Biochemist: Which surface of this Planococcaceae MutT/NUDIX family protein does the antibody Fv cover?

The target sequence is MEMSNWKGAAGVCINEKNEVLLVLQGVPGEEKKWTVPAGGIEGAETVEQCCTREFFEETGLSVRVIEKLSTRAGEYEDSKVSFEVVYFKVEVTGGEIVLHREDEWIADVAWKPIAEIRELEMTYPDDAELIESLAVQ

The starting design is VH: EVQLVESGGGLVQPGGSLRLSCAASGFTFNKLNTHWVRQAPGKGLEWVASISYRGSYTSYADSVKGRFTISADTSKNTAYLQMNSLRAEDTAVYYCARSYPFFILAALFYWGQGTLVTVSS VL: DIQMTQSPSSLSASVGDRVTITCRASQSIDDFLAWYQQKPGKAPKLLIYSATKLHSGVPSRFSGSRSGTDFTLTISSLQPEDFATYYCQQSLDVVLQRYTFGQGTKVEIK

Folding the sequences together gives this model.
């Protein structure tokens, strides 16, 4: 009886104005919520490679990984499934924001002031504390 | 507007080959897994094969393993099903469908209209 | 593979009836179950995902529920356009796991 593992990465990108790059996304037809760019590992890539790939695919921005921040994990015991998302601090190296208007999955890609993060409906509310801890004083 | 359009079906003899195509259009979010689901005349739905959106993972039903190959060409927004060593029991309408890659959202949100494959002497 | 057993295989009902279709999984699948509607000569379309969540554009008379490994699709007040065949599907996808459909339930006009 083996536990199936889903593993992914998320990128926290903060600019010089203390804004974090977020994606407003969710299932078509349901209320969408803000989240950091994230996704699952594909093939033989590392978690760091997954982070930069997912960030680019969701936002159009190229980034590099600066450091690991934390890990979000959980289990679906009935189905014997576990998941793990590694959060990285990332920095823009190029590209331009691309908005995916027609997919109905992504409604917006935007820099959001960290000072206002607690007012946003976040998919993972605990991300707000992590993001606030990274603000430049 | 998003669409999936299958093509490549037709009449083929047992032992023959066909290649089905699933052309996607209108999708601006390209992180969708692609699936082939078939339906024999008068019968229910049967999953056939799946491919992850980057092509890293594939999966096949036992009934087709070793005979069918799923693939994708992201530059053309098209997935393929190469069907070899066809048998009469492969006769069906073949649908392509797409799911989101996060495991809790793996239902088939998008479907094409199907292409008929008839395997007959 | 996980087996999905639907019941009944067919039913007859009148417009306005409450219709209930059941799907049983051969082992636990949590909430990873989808329901589809298919009309003759047409592709299936998604009604319910994650056992209970209504897909956009699907009328609110459709609902899904779970009790253990038993899943139920309910149509609260059957309409003429609801005469169709309904399929459940195990929809867990951890690294493209194998998918299975129920045998289908045909809902016919009485």
């Amino acid at each position: 009886m083996e536990m199936s593992n889903w593993k992914g990465a998320a990128g926290v990108c903060i600019n010089e104005k203390n804004e974090v790059l977020l994606v407003l996304q969710g299932v078509p037809g349901e209320e969408k919520k803000w989240t950091v760019p994230a996704g699952g590992i594909e093939g033989a890539e590392t978690v760091e490679q997954c982070c930069t790939r997912e960030f680019f695919e969701e936002t159009g921005l190229s980034v590099r990984v600066i450091e690991k921040l934390s890990t979000r994990a959980g289990e679906y015991e009935d189905s014997k499934v576990s998941f793990e998302v590694v959060y990285f601090k990332v920095e823009v190296t190029g590209g331009e924001i691309v908005l995916h208007r027609e997919d109905e999955w992504i409604a917006d890609v935007a820099w959001k002031p960290i000072a206002e993060i607690r007012e946003l409906e976040m998919t993972y509310p605990d991300d707000a504390e992590l993001i606030e801890s990274l603000a430049v004083q | 507007e998003v669409q999936l359009v299958e093509s490549g079906g037709g009449l083929v003899q047992p032992g023959g080959s066909l290649r089905l195509s699933c052309a996607a259009s209108g999708f601006t979010f390209n992180k969708l897994n692609t699936h082939w689901v078939r339906q024999a005349p008068g019968k229910g739905l049967e999953w056939v094969a799946s491919i992850s959106y980057r092509g890293s993972y594939t999966s096949y039903a036992d009934s087709v393993k070793g005979r069918f190959t799923i693939s994708a060409d992201t530059s053309k927004n098209t997935a393929y099903l190469q069907m070899n060593s066809l048998r009469a029991e492969d006769t069906a309408v073949y649908y392509c469908a797409r799911s989101y890659p996060f495991f809790i959202l793996a239902a088939l949100f998008y479907w094409g209209q199907g292409t008929l494959v008839t395997v007959s002497s | 593979d996980i087996q999905m057993t639907q019941s009944p295989s067919s039913l007859s009902a009148s417009v306005g009836d409450r219709v209930t279709i059941t799907c049983r999984a051969s082992q636990s699948i949590d909430d990873f179950l989808a329901w589809y509607q298919q009309k003759p000569g047409k592709a299936p379309k998604l009604l319910i995902y994650s056992a209970t969540k209504l897909h956009s554009g699907v009328p609110s008379r459709f609902s899904g529920s779970r009790s253990g490994t038993d899943f139920t699709l309910t149509i609260s007040s059957l309409q003429p356009e609801d005469f169709a065949t309904y399929y459940c599907q195990q929809s867990l996808d951890v690294v493209l796991q194998r998918y299975t459909f129920g045998q289908g339930t045909k809902v016919e006009i009485k």

Structural biologist: It covers a glutamate-rich helix, several acidic loops and nearby aromatic side chains. Every structure and outcome here is computed, not measured. H: and L: mark the antibody's heavy and light chains, residues without a prefix are the target's, and numbering is sequential along each chain. Each round modifies the baseline, the best design so far.

Biochemist: What does H:K31N + H:R54H do?

Structural biologist: H:Lys31 forms salt bridges with Glu54 and Glu58, while H:Arg54 pairs with Glu57 and lies against Glu42, near Arg53. The variant scores far below the baseline. It has no reliable pose, perhaps because both substitutions take positive charge away from the acidic helix.

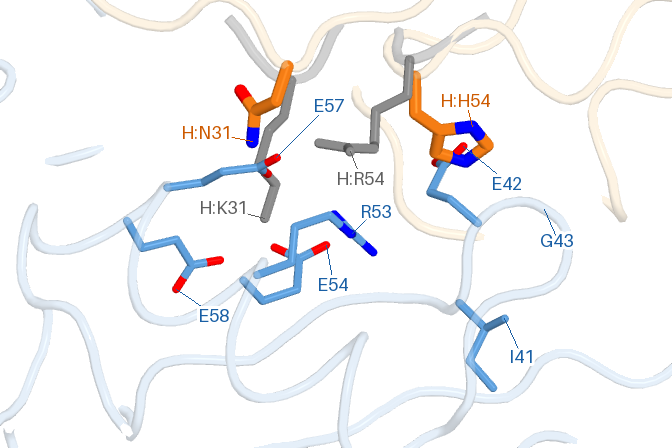
H:K31N + H:R54H is overlaid on the earlier pose near Glu42, Glu54, Glu57 and Glu58, with old side chains gray, new ones orange and target residues blue. Throughout, dashed lines are the polar contacts of just the one model drawn; some don't hold up in repeat predictions, and the text doesn't count them.

Biochemist: And H:R54P + H:F102I + L:S28V?

Structural biologist: H:Arg54 has its Glu57 bridge, H:Phe102 lacks a steady contact, and L:Ser28 grazes Asp78 and Ser79. Binding is far less likely, by the model. No dependable pose emerges; proline may distort its loop, but its effect is not isolated.

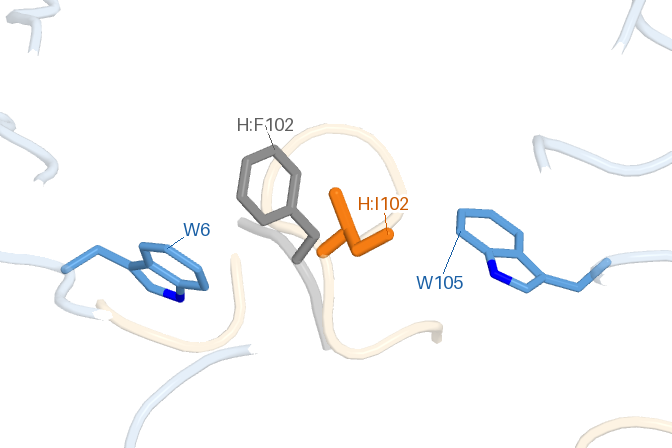
H:F102I is overlaid on the earlier pose near Trp6 and Trp105.

Biochemist: What about H:S56N + L:D30Y?

Structural biologist: H:Ser56 rests against Glu42, and L:Asp30 brushes Tyr76. Predicted binding is much weaker. The antibody cannot be placed with confidence, so crowding by the larger side chains is only a guess.

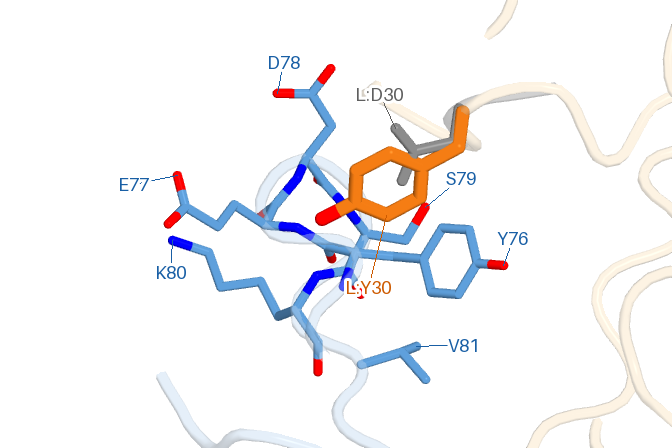
L:D30Y is overlaid on the earlier pose beside Tyr76 through Val81.

Biochemist: How does H:Y100R + L:D30S fare?

Structural biologist: H:Tyr100, in CDR-H3, lies against Pro28 and Trp105, while L:Asp30 skims Tyr76. The pair scores above the baseline and replaces it. In a shifted pose, H:Arg100 keeps Trp105 and bridges to Glu30, and L:Ser30 meets Glu77. Both substitutions make the antibody less negative, which plausibly suits these acidic loops.

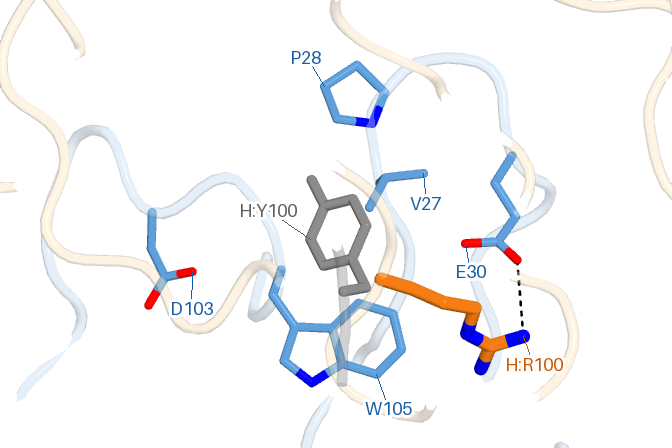
H:Y100R is shown with Pro28, Glu30 and Trp105.

Biochemist: What happens with H:R54L?

Structural biologist: H:Arg54, in CDR-H2, bridges to Glu57 and touches Glu42 and the like-charged Arg53. Predicted binding is stronger, so leucine stays. It keeps the Glu42 and Arg53 contacts as the pose shifts, bringing H:Phe109 and H:Tyr110 to Trp105 and breaking the H:Arg100 bridge to Glu30. Relieving repulsion from Arg53 probably outweighs the lost salt bridges.

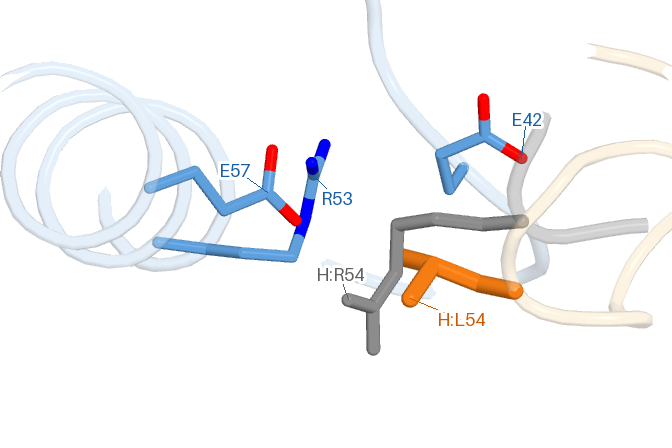
H:R54L is shown with Glu42, Arg53 and Glu57.

Biochemist: And H:F103P?

Structural biologist: H:Phe103 sits against Trp6 and Tyr124. The variant is more likely to bind, by the model, and becomes the baseline. Proline retains Trp6, while neighbouring H:Phe102 gains Trp6 and Tyr76. A stiffer CDR-H3 may present its side chains better.

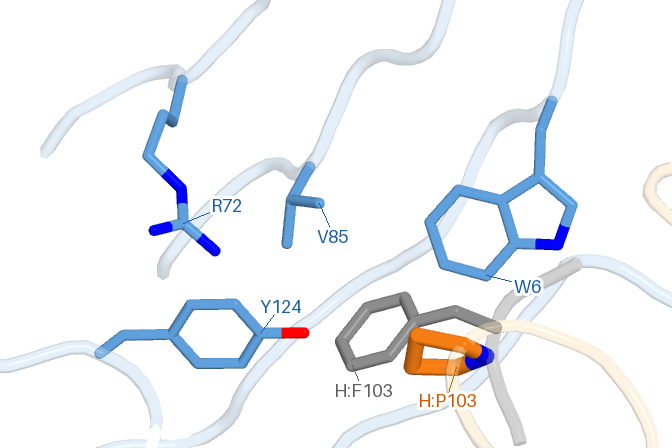
H:F103P is shown with Trp6 and Tyr124.

Biochemist: What comes of H:F29H?

Structural biologist: H:Phe29, in CDR-H1, contacts Asp103, Trp105 and Ile106, and its backbone hydrogen-bonds to Asp103. This round scores below the baseline. Histidine hydrogen-bonds to Asp103 but gives up Trp105 and Ile106, suggesting that nonpolar contact matters in this pose.

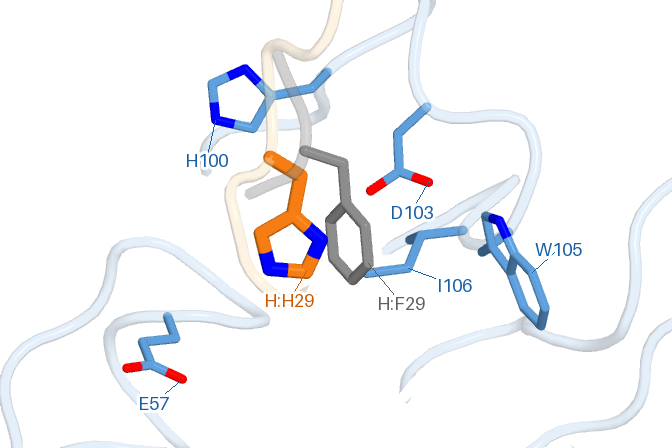
H:F29H is shown with Asp103, Trp105 and Ile106.

Biochemist: How about H:S56K + H:Y110F?

Structural biologist: H:Ser56 hydrogen-bonds to Glu42, and H:Tyr110 to Trp105. Predicted binding is far weaker. There is no trustworthy pose, but both substitutions remove a hydroxyl, so either hydrogen bond could be the costly loss.

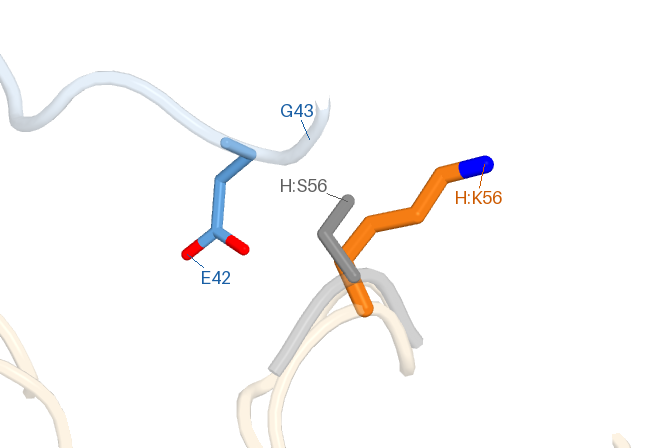
H:S56K is shown with Glu42 and Gly43.

Biochemist: What does L:L54K change?

Structural biologist: L:Leu54, in CDR-L2, only just reaches Glu30. The variant scores about level, and the baseline stands. Lysine hardly touches Glu30 either, so its charge is probably too peripheral to help.

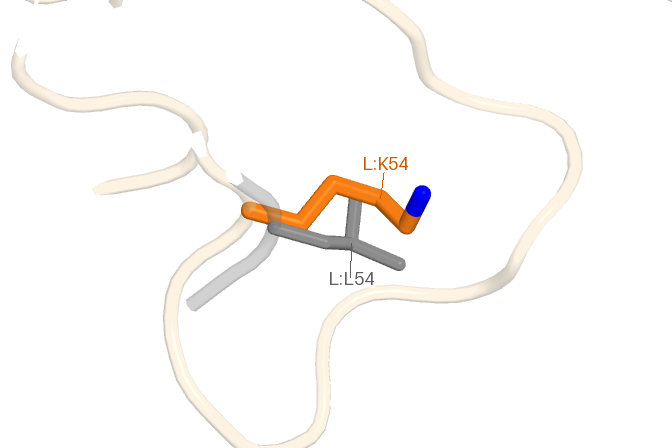
L:L54K is shown with no target residue close enough to draw.

Biochemist: And H:N30S + L:L92I?

Structural biologist: H:Asn30 has no lasting contact, and L:Leu92 leans on Val81. Predicted binding is stronger, and both carry forward. H:Ser30 remains free and L:Ile92 keeps Val81, which explains little. The benefit may be indirect: H:Arg100 gains a bridge to Asp103 and H:Tyr110 a hydrogen bond to Glu104, although H:Phe29 leaves Trp105 and Ile106.

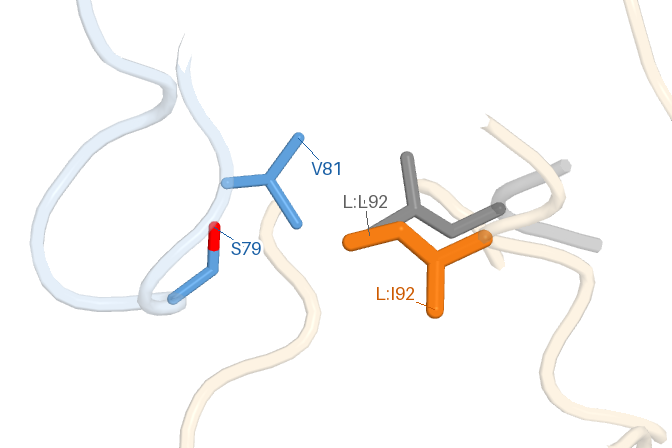
L:L92I is shown with Ser79 and Val81.

Biochemist: What about H:L54K + L:S30G?

Structural biologist: H:Leu54 lies against Glu42 and Arg53, and L:Ser30 grazes Tyr76, Glu77 and Ser79. The pair scores far below the baseline. Lysine bridges to Glu57 but returns positive charge beside Arg53, glycine makes no steady contact, and the shifted pose loses other CDR-H2 contacts with Glu42. Repulsion is a likely cause, though glycine may contribute.

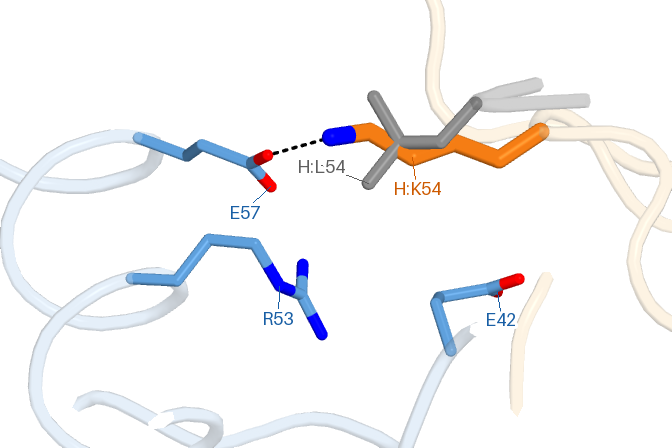
H:L54K is shown with Glu42, Arg53 and Glu57.

Biochemist: How does H:F109W + L:V95I do?

Structural biologist: H:Phe109 contacts Val27 and Trp105, while L:Val95 brushes Asn5. Predicted binding is essentially unchanged, and neither is kept. Tryptophan has the same partners and isoleucine no steady one, so the added bulk seems to buy little.

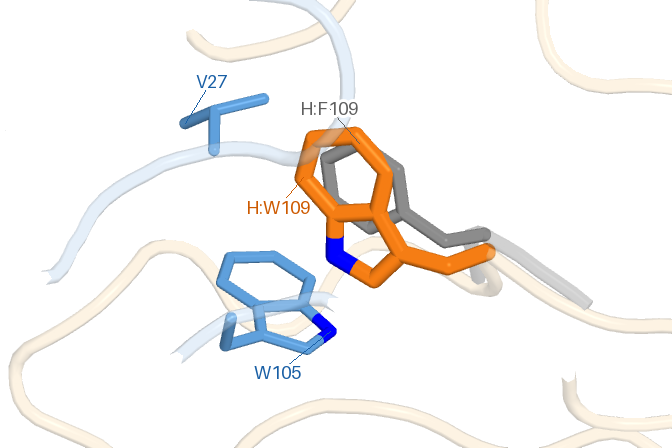
H:F109W is shown with Val27 and Trp105.

Biochemist: And H:L32F?

Structural biologist: H:Leu32 scarcely reaches Trp105. By the model, this variant is less likely to bind. Phenylalanine settles against Trp105, but CDR-H3 rearranges: H:Ile104 trades Trp105 for Trp6 and Tyr76, H:Phe102 loses Tyr76, and H:Pro103 loses Trp6. The new contact apparently displaces better ones.

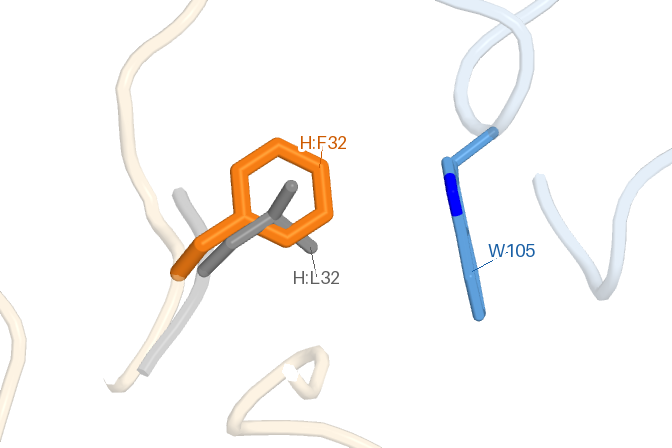
H:L32F is shown with Trp105.

Biochemist: What happens with H:L54D?

Structural biologist: H:Leu54 still rests on Glu42 and Arg53. Predicted binding is much weaker. No convincing pose results, and I suspect Glu42 and Glu57 repel aspartate more than Arg53 attracts it.

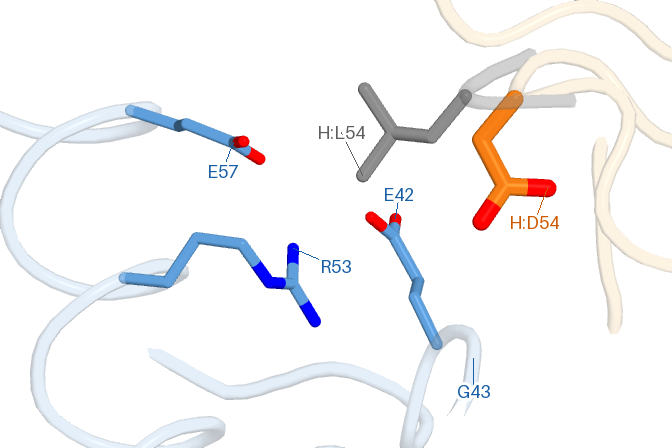
H:L54D is shown with Glu42, Arg53 and Glu57.

Biochemist: What about H:F29H + H:F102D + H:I104G?

Structural biologist: H:Phe29 now has no steady contact, H:Phe102 touches Trp6 and Tyr76, and H:Ile104 touches Trp105. The trio scores above the baseline and is adopted. H:His29 meets His100, H:Asp102 grazes Trp6, and H:Gly104 has no regular partner. Elsewhere H:Pro103 gains Tyr76, H:Lys31 hydrogen-bonds to the Ala38 backbone, and salt bridges to Glu57 and Asp103 disappear. Histidine may cost less than before because phenylalanine has already lost its contacts, but no single substitution can take the credit.

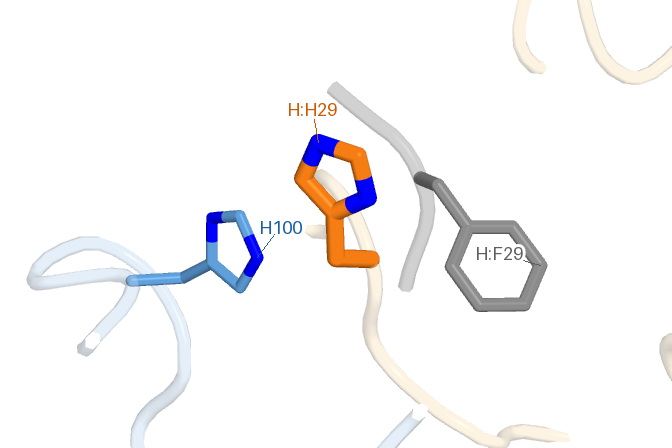
H:F29H is shown with His100.

Biochemist: And H:S30T?

Structural biologist: H:Ser30 lightly touches Asp103. Binding is about as likely as before, by the model, so serine stays. Threonine hydrogen-bonds to Asp103 while H:Lys31 loses its bond to Ala38, possibly an even trade.

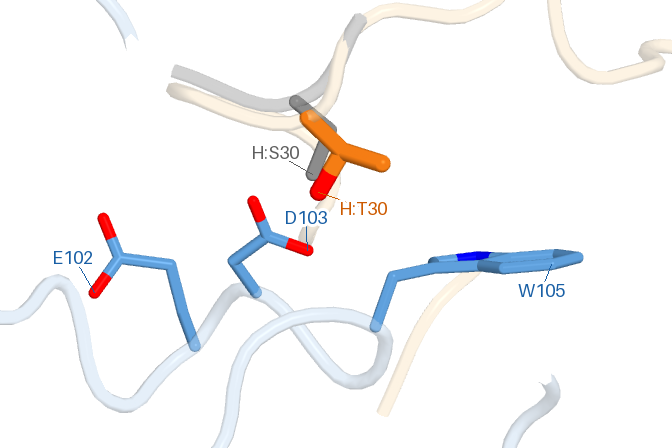
H:S30T is shown with Glu102, Asp103 and Trp105.

Biochemist: What does H:R100Y + L:S30D do?

Structural biologist: H:Arg100 lies against Trp105, and L:Ser30 skims Tyr76 and Glu77. Restoring these starting residues makes predicted binding far weaker. Tyrosine keeps Trp105, and aspartate contacts Tyr76 and hydrogen-bonds to Ser79, but bonds to the Ala38 and Ile41 backbones vanish elsewhere. A more negative antibody probably suits this acidic surface poorly.

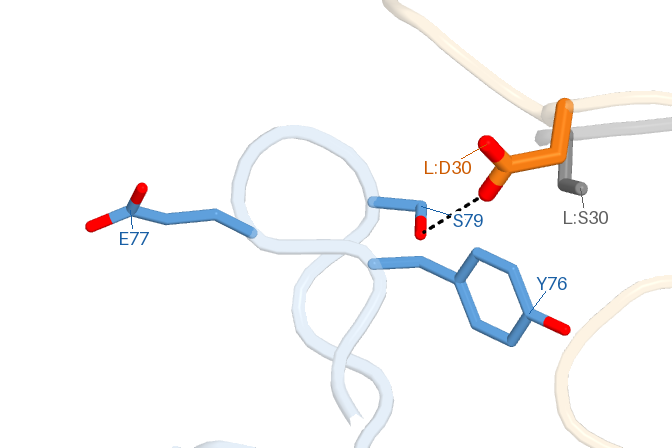
L:S30D is shown with Tyr76, Glu77 and Ser79.

Biochemist: Which design is best overall?

Structural biologist: It carries H:F29H + H:N30S + H:R54L + H:Y100R + H:F102D + H:F103P + H:I104G + L:D30S + L:L92I. It scores far above the start, with a confidently predicted interface.

Its sequence is VH: EVQLVESGGGLVQPGGSLRLSCAASGFTHSKLNTHWVRQAPGKGLEWVASISYLGSYTSYADSVKGRFTISADTSKNTAYLQMNSLRAEDTAVYYCARSRPDPGLAALFYWGQGTLVTVSS VL: DIQMTQSPSSLSASVGDRVTITCRASQSISDFLAWYQQKPGKAPKLLIYSATKLHSGVPSRFSGSRSGTDFTLTISSLQPEDFATYYCQQSIDVVLQRYTFGQGTKVEIK

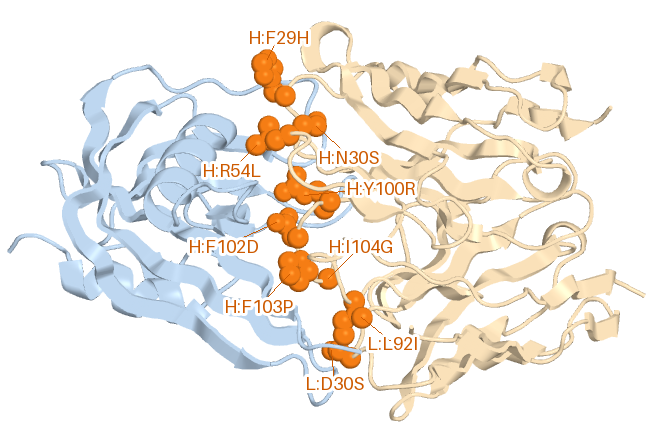
The final complex shows the target in pale blue and the binder in pale orange, with side chains that differ from the start as orange spheres.

Biochemist: So what does this target want from a binder?

Structural biologist: The predictions favor a positive H:Lys31 facing Glu54 and Glu58, and an uncharged H:Leu54 against the opposite charges of Glu42 and Arg53. Around them sit hydroxyl-bearing residues: H:Ser52, H:Ser56 and H:Tyr57 hydrogen-bond to the Glu42 loop, and H:Tyr53 to the helix. H:Arg100, H:Phe109 and H:Tyr110 offer large side chains to Trp105, a compact H:Pro103 meets Trp6 and Tyr76, and nonpolar L:Phe32 and L:Ile92 cover Tyr76 and Val81. H:Arg100 and a neutral L:Ser30 are favored as a pair. Of all these choices, only H:Leu54 and H:Pro103 show a predicted gain on their own.

The predictions argue against charge of either sign in place of H:Leu54, most clearly negative, against an aromatic ring replacing H:Leu32, and against removing the H:Ser56 and H:Tyr110 hydroxyls together. They give little reward to a new contact that costs existing ones.